User: The target is a DUF924 domain-containing protein from Betaproteobacteria: MNPDDVLSFWFGEQREVRAEWFRKDAEFDTQISTKFLATVEAAAQGELNHWLETPLHSLAYIILLDQFPRNIFRNSARSFAYDHLALQAAKNMIHAGLNTQLQTLEQLFIYLPLEHSENLADQELTLSLMSQWQNEPQLQGFYDYAVKHHAVIQRFGRFPHRNALLGRSSTAEELSYLTLPGSGF

The starting design is a 93-residue minibinder: MLEKLRDAIDAWGADDTKKNRKAIIKTLRKNAKALEKIAIADGSLNARVDLKDLRKHMKKLRKLDVDDPNGIANLALESIRITHSVLEGMKPF

The two are predicted to dock like this:
């Protein structure tokens, strides 16, 4: 699979917000696993670093390593195994200003690796980058989720929902928080 | 179902007693049975995936020892995750 295969699959023909991005969908998960598992593994082994040569192909690389593992490896630590690669690629694009060449929905997926980081500075950068969306009715939801992620890292220093998968002991305060509606984002 | 679990977790967090541990375990087992009924009635592909996950969880709950606080915390977290998956259908974290 090449970068355009990733982009065509993820954004679809209409290039609008898709429910499957934010809702569990077993058929969508199966499609991703069937089509892209081998490509995810190739990227994880460093075989796809040439994708990082252009902004659009870097976006495909980031989606491949930040989003697809979450669909393929649900309820496994493997969901997060390649986050560090996607995060570094996203930071490199942002520091070079290359994110500004991309469309708003494309920018969302550049910023999500930072939103997924347990580092408070990465969370603060996400809020700064998404701040222009807070007053846009169609985009404010993305900003609101970034605010919620930041609050969790600010409060706990980590995402409590990952604790069991990562072999980390949860506190009662973390467990109590997770019982609240929407705490799983 | 998560409100009662939260009450049990909060009580346990305030005072780690055998009584409070038993209350969590009882709530986890009750919630798992309720979730199983919901997932079976749904019948969708998503619900079938959830049901497989839930049945593994129920097997662990049968073996849960009141003298294993880390096991209680791990299964409470797992129960919370499965509850959100079954009732809300949201993409997990």
């Amino acid at each position: 699979m090449n970068p355009d295969d990733v982009l065509s699959f993820w954004f679809g023909e209409q290039r609008e917000v898709r429910a499957e991005w934010f809702r569990k969908d077993a058929e969508f998960d199966t499609q991703i696993s069937t089509k892209f598992l081998a490509t995810v593994e190739a990227a994880a082994q460093g075989e796809l670093n040439h994708w990082l040569e252009t902004p659009l192909h870097s976006l495909a690389y980031i989606i491949l390593l930040d989003q697809f593992p979450r669909n393929i490896f649900r309820n496994s630590a493997r969901s997060f195994a390649y986050d560090h690669l996607a995060l570094q690629a996203a930071k490199n694009m942002i520091h070079a200003g290359l994110n500004t060449q991309l469309q708003t929905l494309e920018q969302l997926f550049i910023y999500l690796p930072l939103e997924h980081s347990e580092n408070l500075a990465d969370q603060e950068l996400t809020l700064s980058l998404m701040s222009q969306w807070q007053n846009e009715p169609q985009l404010q939801g993305f900003y609101d989720y970034a605010v919620k992620h930041h609050a969790v890292i600010q409060r706990f220093g980590r995402f409590p929902h990952r604790n069991a998968l990562l072999g980390r002991s949860s506190t009662a305060e973390e467990l109590s928080y997770l019982t609240l509606p929407g705490s799983g984002f | 179902m998560l409100e009662k679990l939260r009450d049990a977790i909060d009580a346990w967090g305030a005072d780690d007693t055998k009584k409070n541990r038993k209350a969590i375990i009882k709530t986890l087992r009750k919630n798992a049975k309720a979730l199983e009924k919901i997932a079976i009635a749904d019948g969708s592909l998503n619900a079938r995936v959830d049901l497989k996950d839930l049945r593994k969880h129920m097997k662990k709950l049968r073996k849960l020892d009141v003298d294993d606080p880390n096991g209680i915390a791990n299964l409470a977290l797992e129960s919370i995750r499965i509850t959100h998956s079954v009732l809300e259908g949201m993409k997990p974290f």

Where does it sit?

Advisor: Binder helix 1 lies along target Ala172 to Leu180, and helix 3 meets target Lys24, Ala26 and Asn75. Helix 4 spans both patches, while the tail loop reaches target Phe22 and Arg23. All structures and binding effects here come from computer models, not measurements. Each design is compared with the baseline, the best so far.

User: Binder Met90, in the tail, grazes target Arg23, Lys24 and Phe185. Does Met90His leave predicted binding better or worse?

Advisor: Worse. His90 only brushes target Phe22 and Lys24, and such faint contacts don't explain the decline.

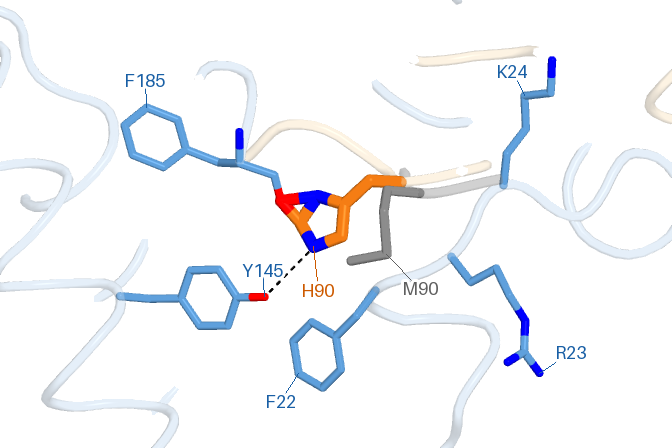
Met90His, with the old side chain gray, the new one orange, and target residues including Phe22, Arg23 and Lys24 blue. In every panel, a dashed line is a polar contact in that particular model; the text counts only contacts that most of the models share.

User: Binder Asn46, in helix 3, hydrogen-bonds to the backbone of target Lys24 and Ala26; binder Ala76 skims target Leu175. Does Asn46Tyr + Ala76Met improve binding, or is it a liability?

Advisor: It's a large predicted liability, and the binder can't be placed reliably. Losing the amide's backbone bonds may matter, but neither substitution is isolated.

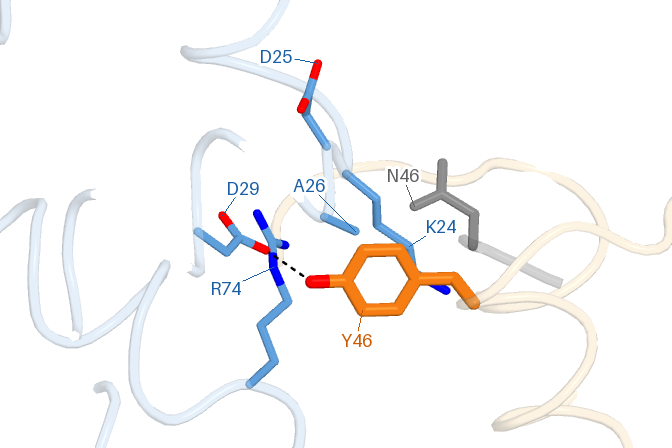
Asn46Tyr near target Lys24, Asp25 and Ala26.

User: Binder Arg6 rests against target Thr179 and Leu180, and binder Leu45 against target Ala26. Binder Ser85 hydrogen-bonds to target Lys24, which binder Gly89 grazes. Does Arg6Phe + Leu45Met + Ser85Tyr + Gly89Tyr make the binder less effective?

Advisor: Yes, far less in the prediction, with no dependable binding arrangement. Three added aromatic rings may crowd the interface.

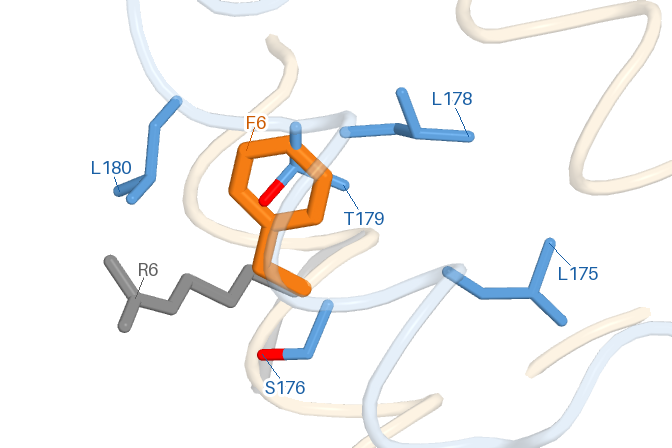
Arg6Phe overlaid on the baseline pose, near target Ser176, Thr179 and Leu180.

User: Binder Leu45 contacts target Ala26, and binder Asn74 brushes target Ala164 and Arg168. Tell me whether Leu45Gln + Asn74Leu affects binding.

Advisor: It seems to: predicted binding weakens sharply. Gln45 still meets target Ala26, and Leu74 skims target Ala164. Elsewhere, binder Ile9 loses target Ala172, while binder Lys91 gains a hydrogen bond to target Asn71. These modest changes don't account for so large a drop.

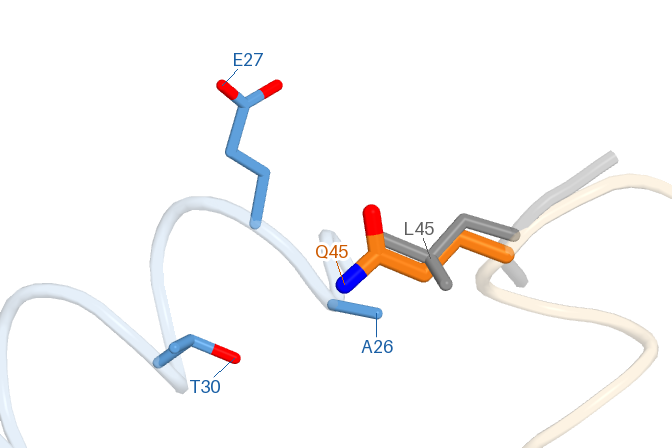
Leu45Gln beside target Ala26, Glu27 and Thr30.

User: Binder Asp10 and Arg81 hydrogen-bond to target Ser176 and Asn75, respectively. Does Asp10Gly + Arg81Lys improve on the baseline?

Advisor: No, modelled binding declines steeply. Gly10 has no lasting contact, and Lys81 only grazes target Ala164 and Leu165. The binder shifts, and helix 3 loses contacts with target Lys24 and Ala26, suggesting that one or both original residues help orient it.

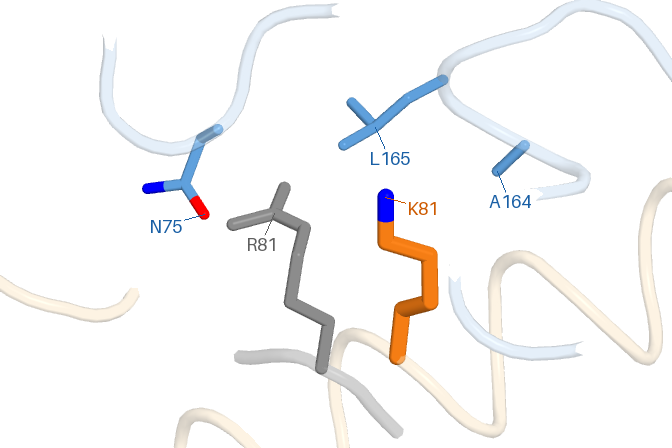
Arg81Lys with target Asn75, Ala164 and Leu165.

User: Binder Asn46 and His84 hydrogen-bond to the target backbone, the latter at Leu178. Binder Asn70 skims target Ser169, and binder Lys91 lies against target Phe22 and Arg23. Is binding better or worse with Asn46Ile + Asn70Thr + His84Leu + Lys91Gln?

Advisor: Much worse, as computed, and the placement is uncertain. Isoleucine and leucine side chains can't form those hydrogen bonds, which plausibly contributes.

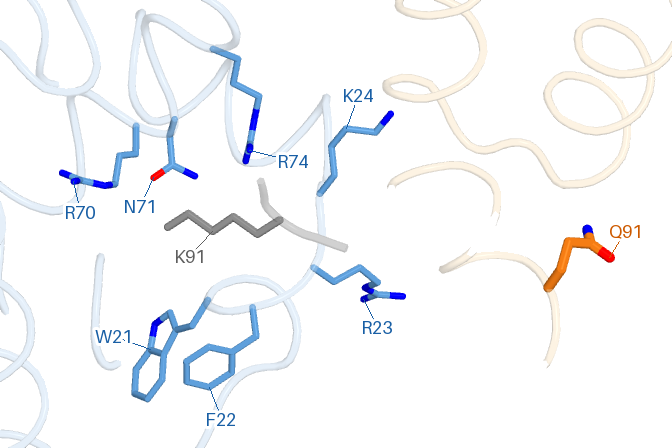
Lys91Gln overlaid on the baseline pose, near target Phe22, Arg23 and Asn71.

User: Binder Asp10 bonds to target Ser176, binder Leu45 and, faintly, Val49 touch target Ala26, and binder Ala76 grazes target Leu175. Is Asp10Asn + Leu45Asn + Val49Ile + Ala76Leu an improvement or a liability?

Advisor: A major liability in the prediction. No trustworthy pose emerges, so contacts can't identify the cause.

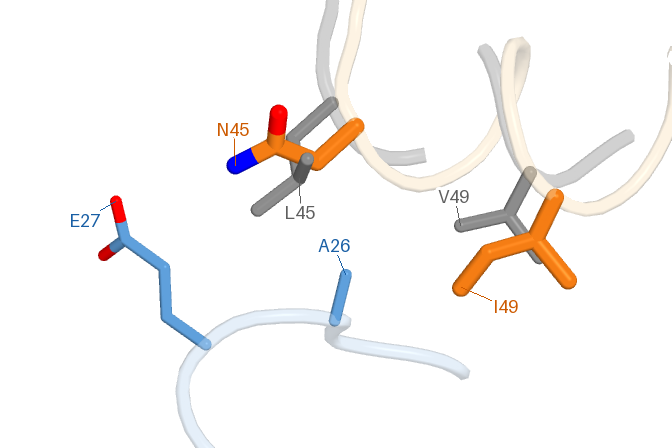
Leu45Asn + Val49Ile beside target Ala26 and Glu27.

User: Binder Arg6 contacts target Thr179 and Leu180; binder Asp53 and Ser85 bond to target Asn75 and Lys24, respectively; binder Phe93 rests on target His161 and Gly184. Does Arg6Gln + Asp53Phe + Ser85His + Phe93Ile render the binder less effective?

Advisor: Yes, it is predicted to be less effective. Gln6 hydrogen-bonds to target Ser176, but His85 makes only glancing contacts, and Phe53 and Ile93 hold none. Binder Asp50 also loses its salt bridge to target Lys24, so the polar losses probably outweigh the gain.

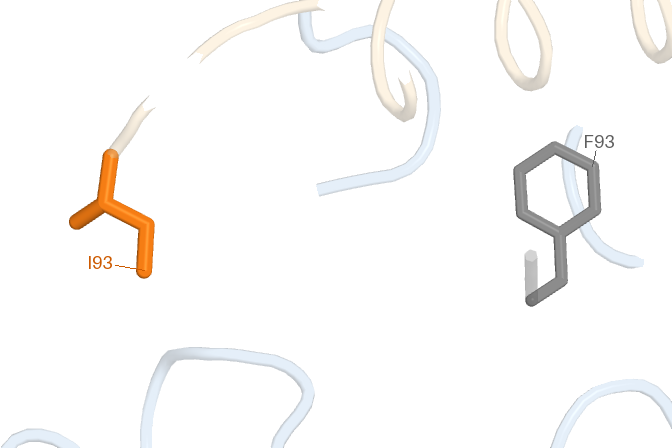
Phe93Ile, with the old binder overlaid on the new pose and no target residue close enough to draw.

User: Does Leu45Arg alone, at the helix 3 contact with target Ala26, affect binding?

Advisor: It doesn't appear to in the model, so the starting design remains the baseline. Arg45 keeps that contact, reaches target Glu27 and hydrogen-bonds to target Thr30. The cost of shedding water may offset these additions.

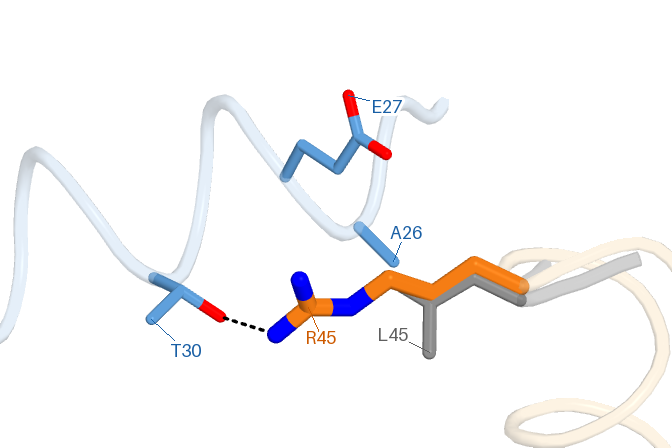
Leu45Arg with target Ala26, Glu27 and Thr30.

User: In the binder's tail, Lys91 meets target Phe22 and Arg23, while Phe93 meets target His161 and Gly184. Does Lys91Arg + Phe93Ile bind better than the baseline?

Advisor: Yes, predicted binding improves, and this becomes the baseline. Arg91 hydrogen-bonds to target Trp21, Phe22, Gln67 and Asn71, partly through backbone atoms, despite the like charge of target Arg74 nearby. Ile93 nestles among target Trp21, Phe22, Leu112 and Phe142, its backbone bonding to target Gln67 and His116. Binder Pro92 gains contact with target Phe185.

Ile93 found no partner in the earlier design containing it, so arginine's several hydrogen-bond donors may help seat the tail, though neither substitution is tested alone.

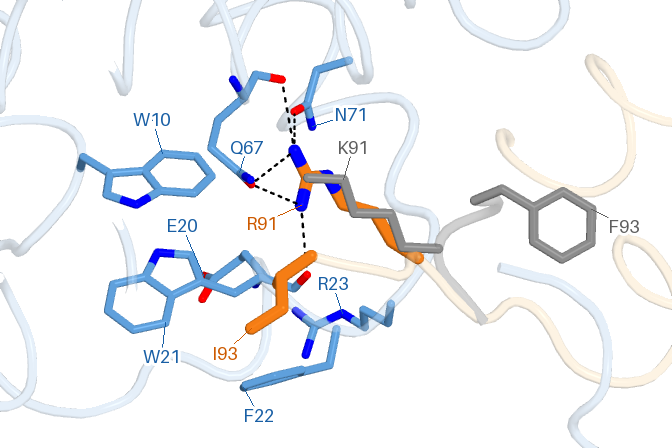
Lys91Arg + Phe93Ile among target Trp21, Phe22, Gln67 and Asn71.

User: Ile9Val + Asp53Pro + Arg91Trp + Ile93Leu replaces both those tail residues, plus binder Ile9, against target Ala172, Leu175 and Ser176, and binder Asp53, now just grazing target Asn75. Better or worse?

Advisor: Far worse, by prediction. Val9 keeps its partners, but the other three make no stable contact, and the binder shifts. Tryptophan can't reproduce arginine's bonding network, and proline may distort helix 3; either could contribute.

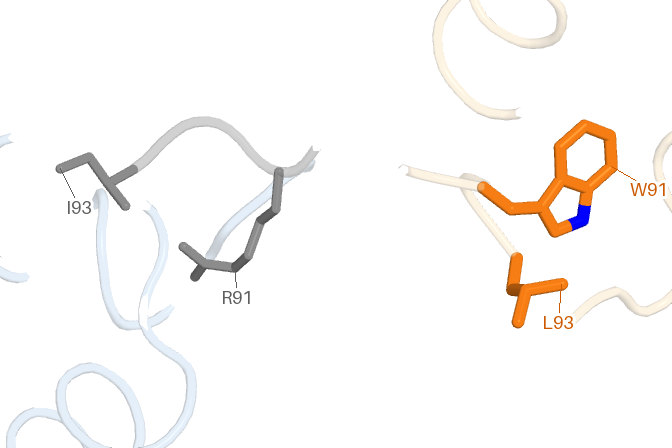
Arg91Trp + Ile93Leu, with the old binder overlaid on the new pose and no target residue within drawing range.

User: Binder Leu77, in helix 4, sits against target Asn163, Ala164 and Leu175. Does Leu77Val help, or is it a liability?

Advisor: It's a severe predicted liability. Val77 touches target Ala164 and Leu178, while binder His84 loses its bond to the target backbone and binder Ile9 loses target Ala172. The shorter, beta-branched valine probably fills this space poorly, unsettling other contacts.

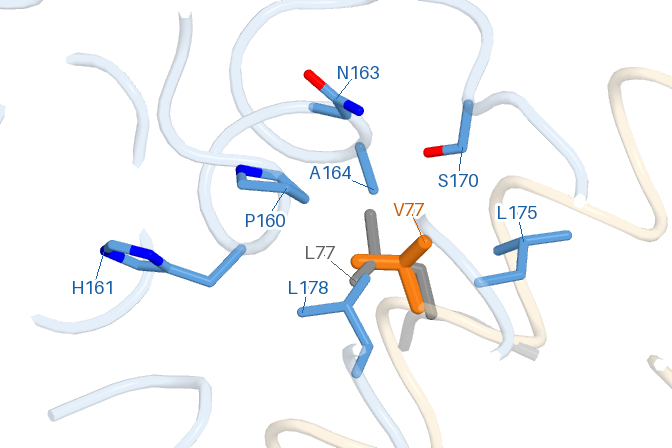
Leu77Val among target Asn163, Ala164, Leu175 and Leu178.

User: Binder His84, also in helix 4, bonds to the backbone of target Leu178. Does His84Arg make the binder less effective?

Advisor: No, more effective in the model, so it joins the baseline. Arg84 keeps that bond and adds others to target Ser183 and the target backbone at Leu180. Binder Arg6 gains one to the backbone of target Thr179. Arginine's reach and multiple donors likely suit the oxygens where this target helix gives way to a loop.

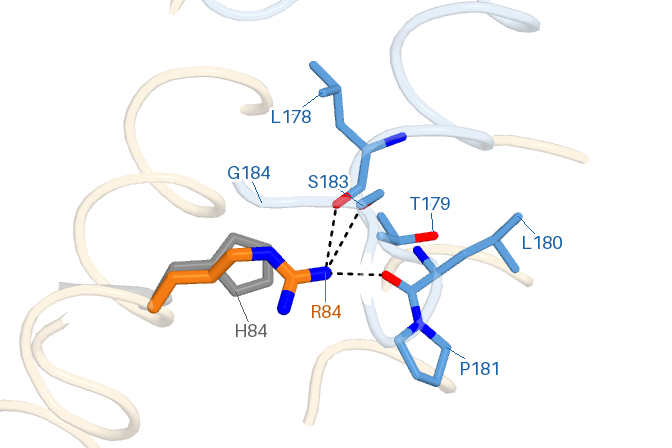
His84Arg with target Leu178, Leu180 and Ser183.

User: Binder Met90 now lightly touches target Phe22, Arg23, Lys24, Tyr145 and Gly184. Does Met90His affect binding on this baseline?

Advisor: It seems to: computed binding weakens. His90 brushes only target Phe22 and Lys24, binder Pro92 loses target Phe185, and binder Arg6 loses its bonds to target Thr179. With two declines, the polar ring may be a poor fit here, though the mechanism is unclear.

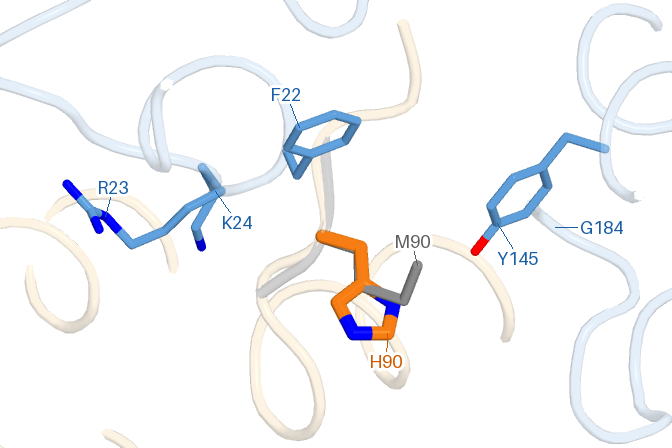
Met90His near target Phe22, Lys24 and Tyr145.

User: Binder Asn70 skims target Ser169, binder Asn74 skims target Ala164 and Arg168, binder Ser85 bonds to target Lys24, and binder Met90 has those light contacts. Does Asn70Gln + Asn74Asp + Ser85Asp + Met90Val improve on the baseline?

Advisor: Yes, predicted binding improves, and all four are kept. Gln70 hydrogen-bonds to target Ser169, and Asp85 forms a salt bridge with target Lys24, though binder Asn46 no longer rests against that lysine. Asp74 and Val90 stay peripheral. Longer reach and charge pairing are plausible reasons, but the credit can't be divided.

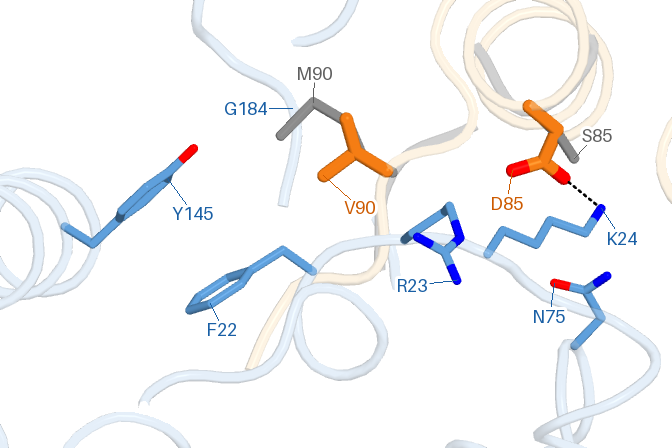
Met90Val + Ser85Asp near target Phe22, Lys24 and Asn75.

User: Which design is best overall?

Advisor: The one carrying Asn70Gln + Asn74Asp + His84Arg + Ser85Asp + Met90Val + Lys91Arg + Phe93Ile, with a confidently modelled interface and far better predicted binding than the start: MLEKLRDAIDAWGADDTKKNRKAIIKTLRKNAKALEKIAIADGSLNARVDLKDLRKHMKKLRKLDVDDPQGIADLALESIRITRDVLEGVRPI

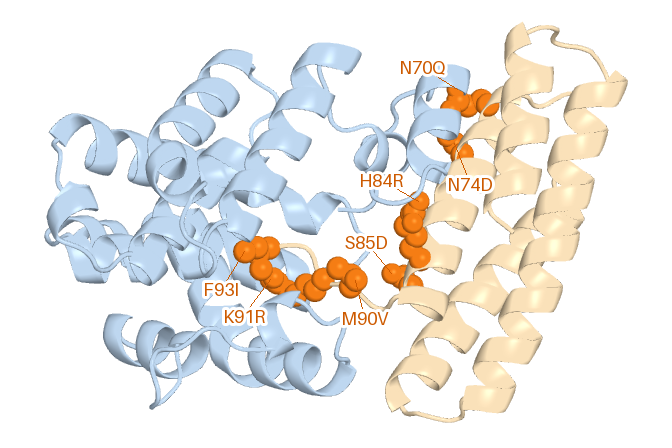
The final complex, with the target pale blue, the binder pale orange and the substituted side chains as orange spheres.

User: What does this target want from a binder?

Advisor: The predictions favor leucine at binder position 77, against target Ala164 and Leu175, and arginine at 84, bonding to the target backbone; single substitutions support both. In the binder's tail, they favor hydrogen-bonding Arg91 together with Ile93, which fits the hydrophobic patch around target Trp21 and Phe22.

With less direct support, they favor binder Asp50 and Asp85 pairing with target Lys24, and hydrogen-bonding side chains at binder Asp10, Asn46, Gln70 and Arg81. Binder position 45 tolerates arginine without benefit. They disfavor valine at 77, histidine at 90, and combinations that trade polar anchors for aromatic or hydrophobic side chains.